The starting design was a 63-residue, three-helix minibinder that lay with its first two helices against the twitching motility protein PilT from Thalassospira. Every structure and binding change described here was predicted by computation, and none was observed in an experiment.

Target sequence: MYLLDSDVIDELRKADTKQANDNVVSWANSVPTAGTFLSAITILELEIAILELEWQDEERGLIMRKWLDENVIPAFDGRVLPINEKVARTFARFHSRTRHSEGATLLAATALVHGLTVVTRNTDEFKQTGVPLCNPWDAPEEAPCNPDN

Starting binder sequence: LTQEEFEEAYPLMKRVFLNFKKYNPGVSDEDIADHVAFVMFLDDADAATAAKLLMRRLEEERQ

Co-folded model of the target and the binder:
Amino acid sequence: MYLLDSDVIDELRKADTKQANDNVVSWANSVPTAGTFLSAITILELEIAILELEWQDEERGLIMRKWLDENVIPAFDGRVLPINEKVARTFARFHSRTRHSEGATLLAATALVHGLTVVTRNTDEFKQTGVPLCNPWDAPEEAPCNPDN
Amino acid sequence: LTQEEFEEAYPLMKRVFLNFKKYNPGVSDEDIADHVAFVMFLDDADAATAAKLLMRRLEEERQ
């Protein structure tokens, strides 16, 4: 099962206008929706980005607000994982030994606590965590997002 | 750390170990096992025991 980074969700947003990467779309179609999760930190990051965009460009901000509120939140209802005590303490253990971004480290901690694979374009941010990783932008034969890998 | 607790955690510990090793081939197996145990077990004594059990189990599986 999979924990999706914000870059994956943003790429899939583009699929309706056929601007999404073909490998990412193919990967998303190959996995059951019930096996995909978000972190509360991903929602926090999206909300912050949209609030900033609404301030700078009201029209684009409205478009992205509707996407978050009307598409993302309903689609992941019951599948947004909290930052609870165990996640927070696991995060602190990663953070004490690595210099990764706090967002990436929270995502790794969430994935580890729930036994998930992190799906992201930016796997370099996670390589020193040991968390299972999948980059769906990679060609399927070169770096397959296989649960057994 | 009980044997039952270790057995429940082992599949994920092994995945984390192998994935870390894949991306960090210059790091010793002992240091990888310490990392895996440190991030998976919140009690320091449990983490120390888990690291030893992980190394022992991985060696047994090579036979």
């Amino acid at each position: 099962m999979y924990l999706l980074d914000s870059d994956v969700i943003d790429e899939l947003r583009k699929a309706d206008t056929k601007q999404a990467n073909d490998n990412v779309v193919s990967w998303a179609n190959s996995v059951p929706t019930a096996g995909t999760f978000l972190s509360a930190i991903t929602i926090l990051e999206l909300e912050i980005a949209i609030l900033e965009l609404e301030w700078q460009d009201e029209e684009r901000g409205l478009i992205m607000r509707k996407w978050l509120d009307e598409n993302v939140i309903p689609a992941f209802d019951g599948r947004v994982l909290p930052i609870n005590e165990k996640v927070a303490r696991t995060f602190a253990r990663f953070h004490s030994r690595t210099r990764h971004s706090e967002g990436a480290t929270l995502l790794a901690a969430t994935a580890l606590v729930h036994g998930l694979t992190v799906v992201t374009r930016n796997t370099d941010e996670f390589k020193q965590t040991g968390v299972p990783l999948c980059n769906p932008w990679d060609a399927p034969e070169e770096a397959p997002c296989n649960p057994d890998n | 750390l009980t044997q039952e607790e270790f057995e429940e955690a082992y599949p994920l510990m092994k995945r984390v170990f192998l994935n870390f090793k894949k991306y960090n081939p210059g790091v010793s197996d002992e240091d990888i096992a310490d990392h895996v145990a440190f991030v998976m077990f919140l009690d320091d004594a449990d983490a120390a025991t888990a690291a030893k059990l992980l190394m022992r189990r991985l060696e047994e599986e090579r036979q």

On the binder's first helix, Leu12 rested against target Leu112, while Arg15 hydrogen-bonded to target Thr117 and leaned on Pro132. Binder Val16, Asn19, Phe20, Tyr23 and the loop residue Asn24 followed the target's stretch from Lys127 to Val131. From the second helix, His35, Phe38, Val39 and Met40 covered a patch formed by target Arg93, Phe94, Arg97, Leu112 and Thr129. Beyond that helix, binder Leu42 lay against target Arg89, and binder Asp44 formed a salt bridge with target Arg93. Each variant was built on, and compared with, the best design so far, called the template.

The Y23F/D44Q change seemed to hurt predicted binding badly. Binder Phe23 still lay against target Lys127, as the tyrosine had, but the neutral Gln44 gave up the salt bridge to target Arg93 and found no steady partner. The lost charge pair may have mattered in this template, although its effect could not be separated from that of the missing tyrosine hydroxyl.

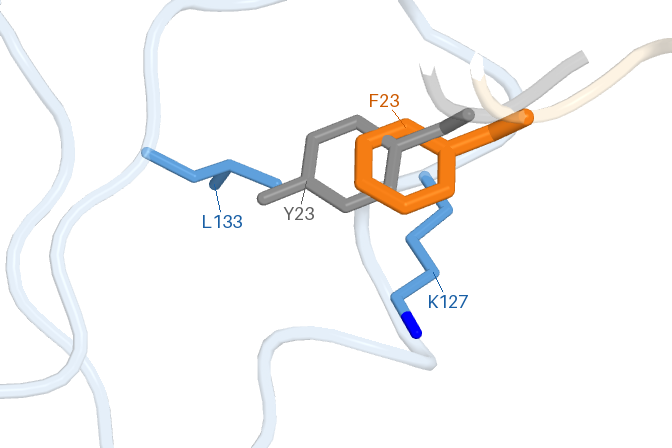
Y23F beside target Lys127 and Leu133, with the old side chain in gray, the new one in orange and target residues in blue. Each close-up shows one of several predicted models, with close polar atoms joined by dashes; a bond that most other predictions lack is treated as absent in the text.

Once the F38W variant was considered, binding was expected to increase relative to the template. Like the phenylalanine, binder Trp38 lay against target Arg93 and Arg97 and bonded to Arg93 through its own backbone. It added hydrogen bonds to target Ser96 and the Arg93 backbone, while binder Val39 lost touch with Arg93. An indole offers a broad face for arginines together with a hydrogen-bond donor, which probably accounted for the gain. F38W was carried forward.

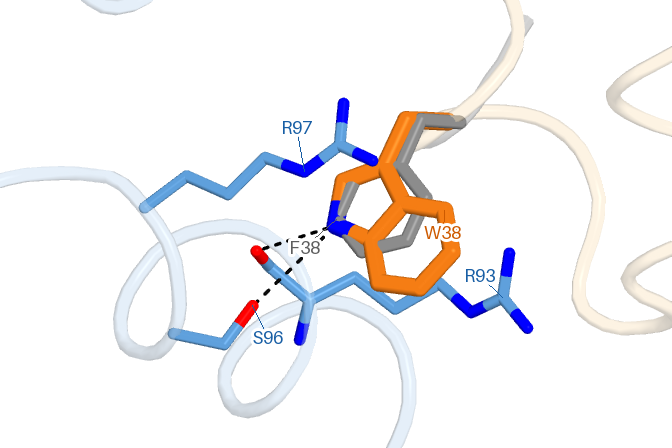
F38W with target Arg93, Ser96 and Arg97.

Bearing the R15M/L42N swaps, the binder was predicted to bind far less strongly. Its Met15 kept the contact with target Pro132 but lost the arginine's hydrogen bond to Thr117. Binder Asn42 preserved both the contact with target Arg89 and the backbone bond to Arg93. The missing bond was the visible cost, though a polar amide at 42 may also have packed less well than leucine.

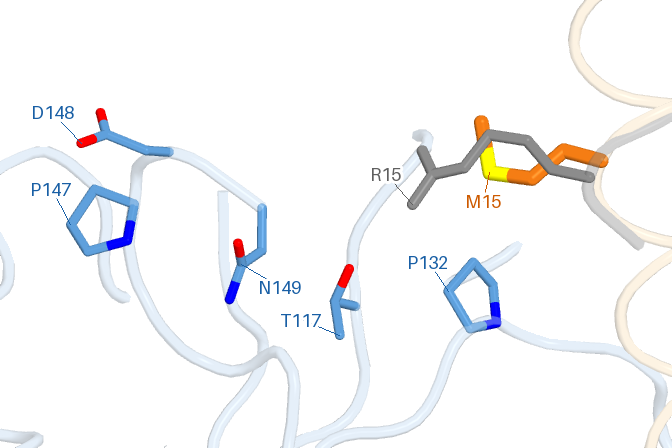
R15M with target Thr117, Pro132, Pro147, Asp148 and Asn149.

Basically, F20L/L42E pushed computed binding steeply downward. In the template, binder Phe20 had covered target Gln128 and Gly130, and binder Leu42 had lain along target Arg89. The variant could not be placed reliably, so its contacts were unknown. Glycine leaves its backbone open to a flat ring, which leucine may have replaced poorly, and glutamate may have been too polar for the packing at 42.

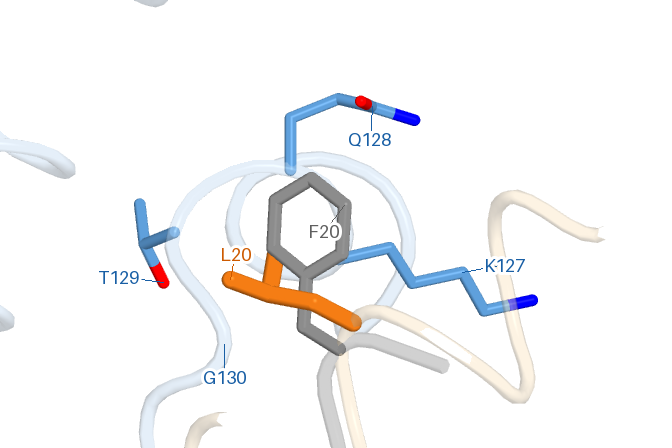
F20L with target Lys127, Gln128, Thr129 and Gly130.

The N19S/D34E/L42F change seemed to help predicted binding. Where leucine had rested only on target Arg89, binder Phe42 spread across Lys86, Arg89, Thr90 and Arg93, keeping the backbone bond to Arg93. Binder Ser19 held the asparagine's bond to the target Val131 backbone but let go of Gly130, and binder Glu34 continued a salt bridge that Asp34 had made with target Arg97. Elsewhere, binder Arg15 gained a bond to the target Gly115 backbone, while binder Trp38 and Asp44 lost their links to target Ser96 and Arg93, respectively.

A ring lying on the aliphatic stems of lysine and arginine was a plausible source of the gain, but no swap was tested alone. The Asp44 salt bridge was evidently dispensable in this setting. All three swaps joined F38W in the template.

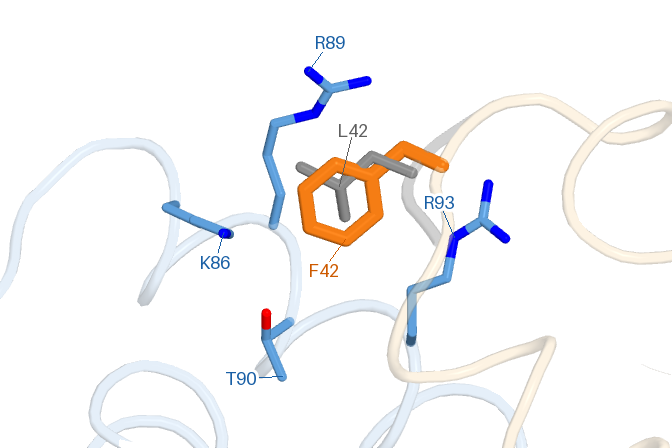
L42F with target Lys86, Arg89, Thr90 and Arg93.

With the H35R/W38E variant, binding was expected to fall far below the template's. Binder His35 had nestled against target Phe94 and Thr129 and bonded to the Thr129 backbone, while binder Trp38 had lain against target Arg93 and Arg97. No dependable arrangement emerged for the variant. Trading both rings for flexible, charged chains probably removed packing that a glutamate near arginines could not make up for.

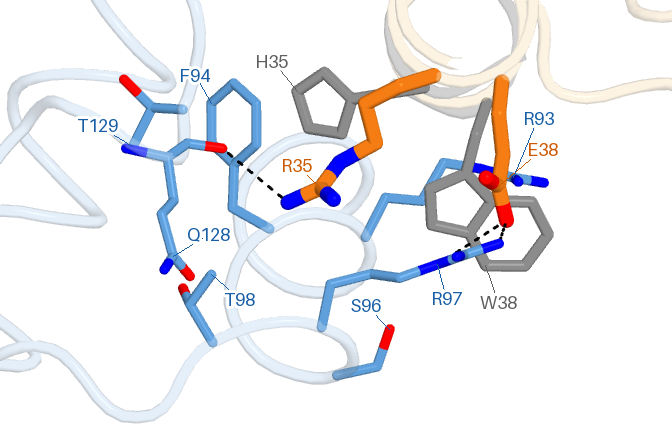
H35R/W38E with target Arg93, Phe94, Ser96, Arg97, Thr98, Gln128 and Thr129.

Bearing V16A/H35N, the binder was modelled as binding much less strongly. Its Ala16 only grazed target Leu112 and Gly130, where valine had sat firmly on Gly130. Binder Asn35 hydrogen-bonded to target Arg97, abandoning the histidine's hold on Phe94 and Thr129, and binder Val39 regained contact with target Arg93. Both smaller side chains likely left the middle of the interface underfilled, and the new contacts did not compensate.

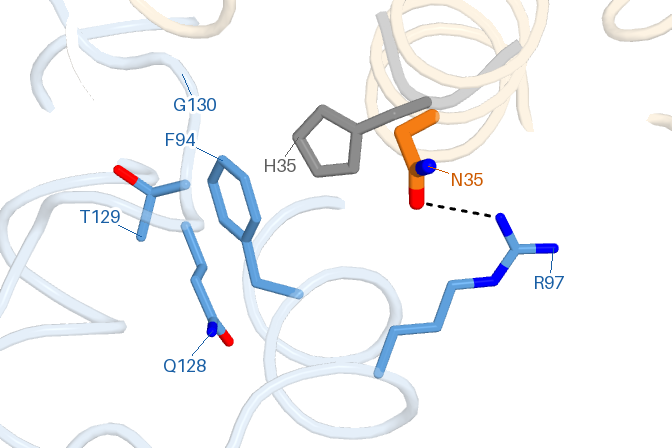
H35N with target Phe94, Arg97, Gln128, Thr129 and Gly130.

Basically, E4A moved predicted binding almost nowhere. Position 4 lay near the start of the binder's first helix, and neither glutamate nor alanine there touched the target steadily. Binder Val39 picked up a contact with target Arg93 to no evident benefit, and the template kept Glu4.

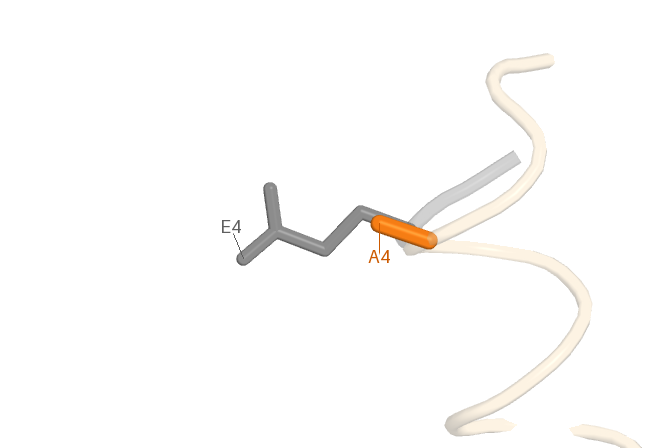
E4A, with no target residue close enough to be drawn.

The H35M change seemed to hurt computed binding severely. The variant had no trustworthy placement on the target, and this time a single swap was responsible. Methionine can supply hydrophobic surface for target Phe94, but it lacks the flat ring and the nitrogen donor with which histidine met Thr129 and its backbone. Together with the arginine and asparagine variants, this suggested that the site needed both the shape and the hydrogen bonding of histidine.

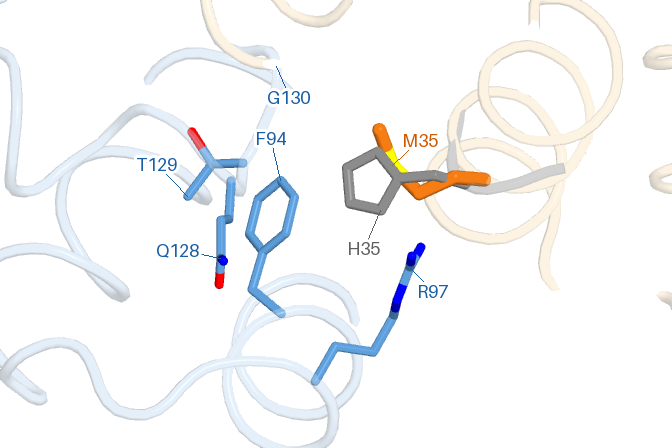
H35M with target Phe94, Arg97, Gln128, Thr129 and Gly130.

Once F20W/E34D/V39I was introduced, binding was expected to decrease sharply. In the template, binder Phe20 had met target Gln128 and Gly130, Glu34 had paired with target Arg97, and Val39 had fitted against target Phe94 and Leu112. The variant's position was too uncertain to read contacts from. Since Asp34 had made the same salt bridge earlier, crowding by the larger residues at 20 or 39 was the likelier cause.

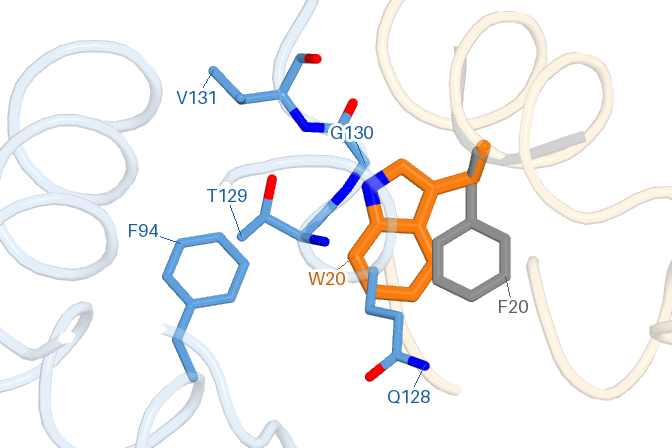
F20W, with the variant laid onto the earlier design's pose, beside target Phe94, Gln128, Thr129, Gly130 and Val131.

Carrying L12I/F42M, the binder was predicted to hold the target far more weakly. Its Leu12 had touched target Leu112 and Gly115, and its Phe42 had spanned the target helix from Lys86 to Arg93, but the variant settled into no reliable complex. Both swaps preserved hydrophobicity, so shape probably mattered: isoleucine branches closer to the backbone, and methionine has no broad face.

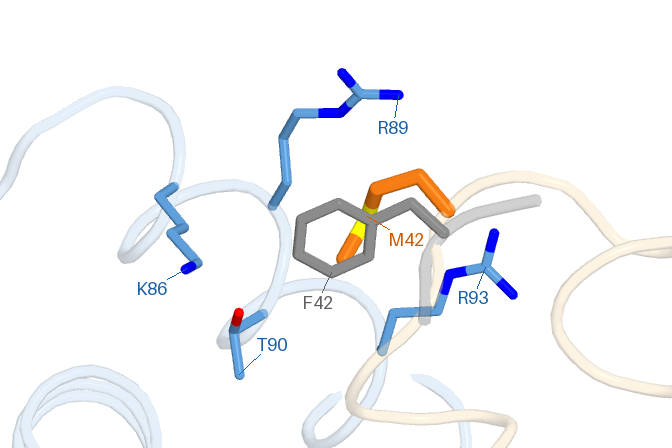
F42M with target Lys86, Arg89, Thr90 and Arg93.

In short, S19Q/W38Y/F42P drove modelled binding far downward. Binder Ser19 had bonded to the target Val131 backbone, and the binder's rings at 38 and 42 had both lain against target Arg93. What replaced these contacts could not be determined. Proline may have bent the loop whose backbone bonded to Arg93, and glutamine may have been too long at 19, but the blame could not be divided among the three swaps.

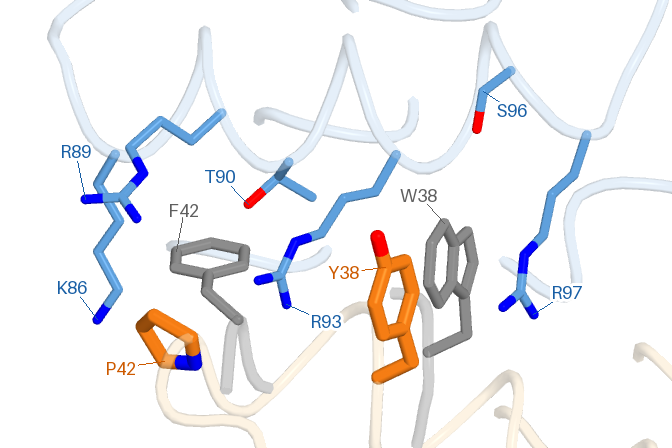
W38Y/F42P with target Lys86, Arg89, Thr90, Arg93, Ser96 and Arg97.

The R15E/V16H/S19Q change seemed to do great harm to predicted binding. Binder Arg15 had reached target Gly115, Thr117 and Pro132, while binder Val16 and Ser19 had sat close to target Gly130 and Val131. No credible docking remained. Glutamate cannot donate hydrogen bonds as arginine does, and the larger residues at 16 and 19 may have held the first helix away from the target's loop.

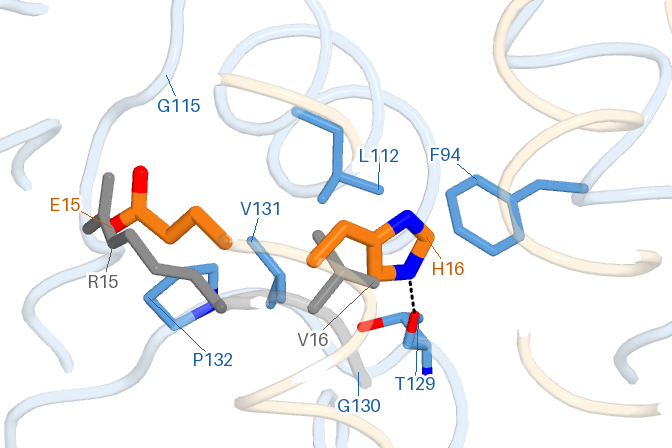
R15E/V16H with target Phe94, Leu112, Gly115 and Thr129 through Pro132.

With the F41Y variant, binding was expected to stay about level with the template's. This binder loop residue bonded to target Arg93 through its backbone both before and after the swap. Its side chain had no steady part in the interface, so the added hydroxyl presumably had nothing to engage. Phe41 was retained.

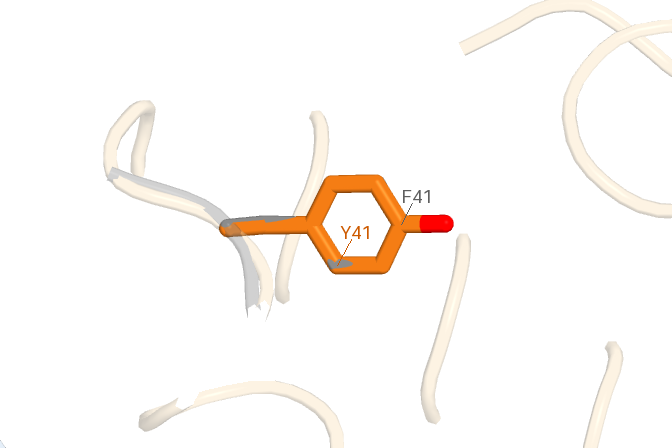
F41Y, with no target residue near enough to be drawn.

Bearing V16Y/F20N/F42E, the binder was computed to bind much less strongly. Its Val16 and Phe20 had together covered target Gly130, and its Phe42 had lain on the target's basic helix, but the variant could not be positioned with any assurance. Tyrosine may have overfilled position 16 while the other swaps stripped away aromatic surface. Glutamate at 42 had again appeared in a losing variant, hinting that complementary charge was no substitute for packing.

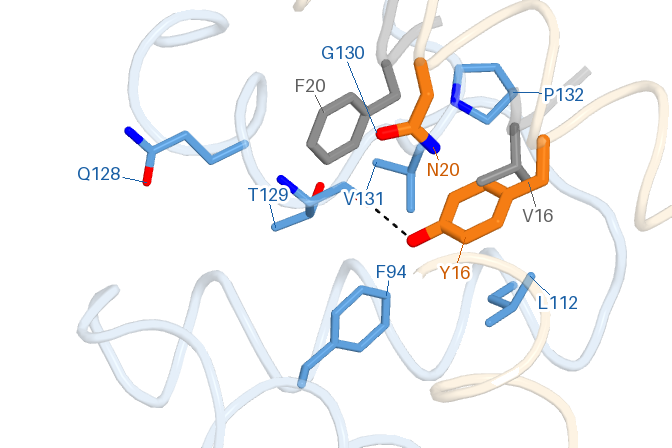
V16Y/F20N with target Phe94, Leu112 and Gln128 through Pro132.

Basically, Y23N/V39S/F42P sent predicted binding a long way down. Binder Tyr23 had rested on target Lys127 and Leu133, Val39 on target Phe94 and Leu112, and Phe42 on the helix around target Arg89. The variant yielded no clear binding arrangement. Shrinking side chains at three separate places probably cost too much buried surface, and proline may again have distorted the loop.

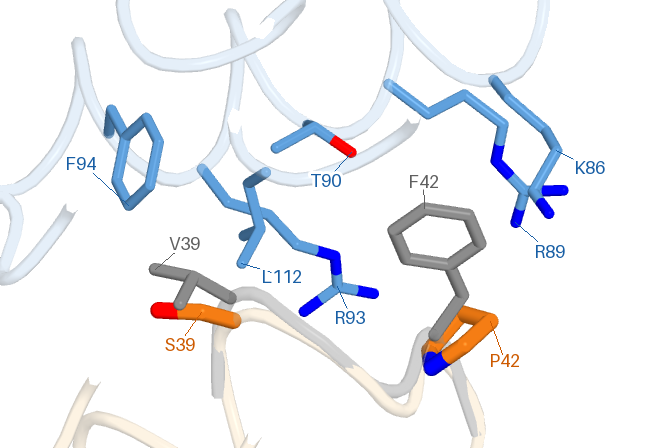
V39S/F42P with target Lys86, Arg89, Thr90, Arg93, Phe94 and Leu112.

The V16Q change seemed to hurt modelled binding greatly. Binder Gln16 lay against target Leu112 instead of Gly130, and the disturbance reached the second helix: His35 stopped packing against target Thr129, Trp38 lost its bond to the target Arg93 backbone, and Met40 came off target Leu112. A longer, polar side chain apparently unseated its neighbours. With the alanine, histidine and tyrosine variants, this pointed to a space about the size of valine.

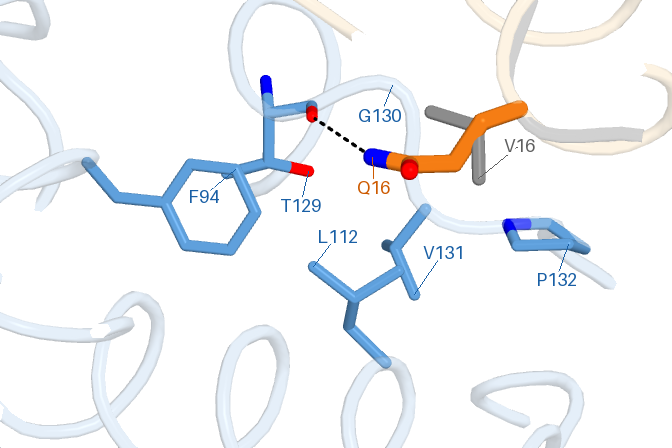
V16Q with target Phe94, Leu112 and Thr129 through Pro132.

Once the W38F/E60R variant was considered, binding was expected to increase relative to the template. Binder Phe38 kept the packing against target Arg93 and Arg97 and its own backbone bond to Arg93, but lacked the tryptophan's bond to the Arg93 backbone. Position 60, on the binder's third helix, had no steady target contact before or after. Binder Phe41 also lost its bond to target Arg93, and binder Phe42 its contact with target Thr90.

These contacts did not explain the gain. Tryptophan's earlier advantage may have faded when its bond to target Ser96 disappeared, or Arg60 may have acted indirectly, but neither swap was isolated in this template. Both were kept.

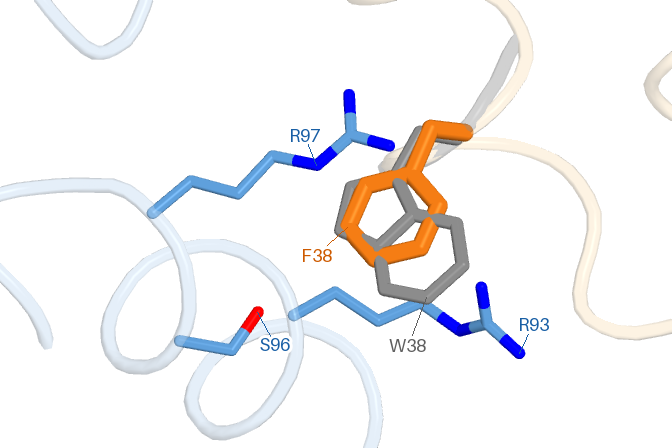
W38F with target Arg93, Ser96 and Arg97.

That variant was the best design overall, with a confidently modelled interface and far better predicted binding than the start. Because position 38 had returned to phenylalanine, its net changes were N19S/D34E/L42F/E60R.

Final binder sequence: LTQEEFEEAYPLMKRVFLSFKKYNPGVSDEDIAEHVAFVMFFDDADAATAAKLLMRRLERERQ

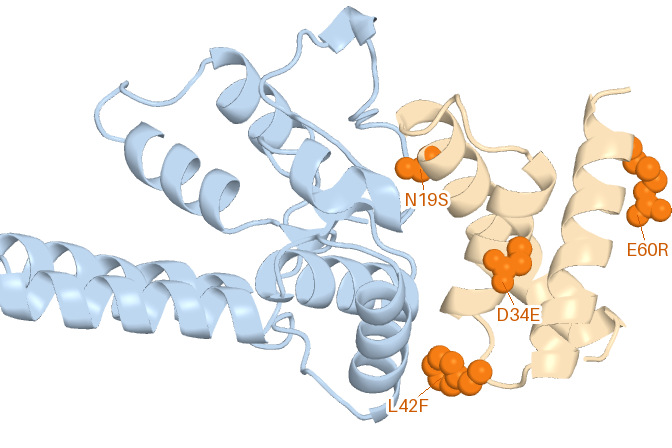
The whole final complex, with the target in pale blue, the binder in pale orange and the side chains that differ from the start as orange spheres.

The predictions favored a closely fitted centre, with binder Val16 against target Gly130 and binder His35 against target Phe94 and Thr129. These had the firmest evidence, since a single swap at either was very costly. Along the target's basic helix they favored aromatic faces: phenylalanine at binder position 42, and phenylalanine or tryptophan at 38 depending on the background, each with its backbone bonded to target Arg93. Evidence from combined swaps also supported keeping the binder's Leu12 and Val39 as hydrophobic partners for target Leu112, Arg15 as a hydrogen-bond donor, and rings at 20 and 23. The better designs had a short polar residue at 19 and an acid at 34, while positions 4 and 41 tolerated the swaps tried.

The predictions argued against resizing binder Val16, replacing His35, or putting proline or polar residues at 42. They gave no support to trading rings for acids merely because the target's surface was rich in arginine, or to assuming that one hydrophobic side chain could stand in for another of a different shape.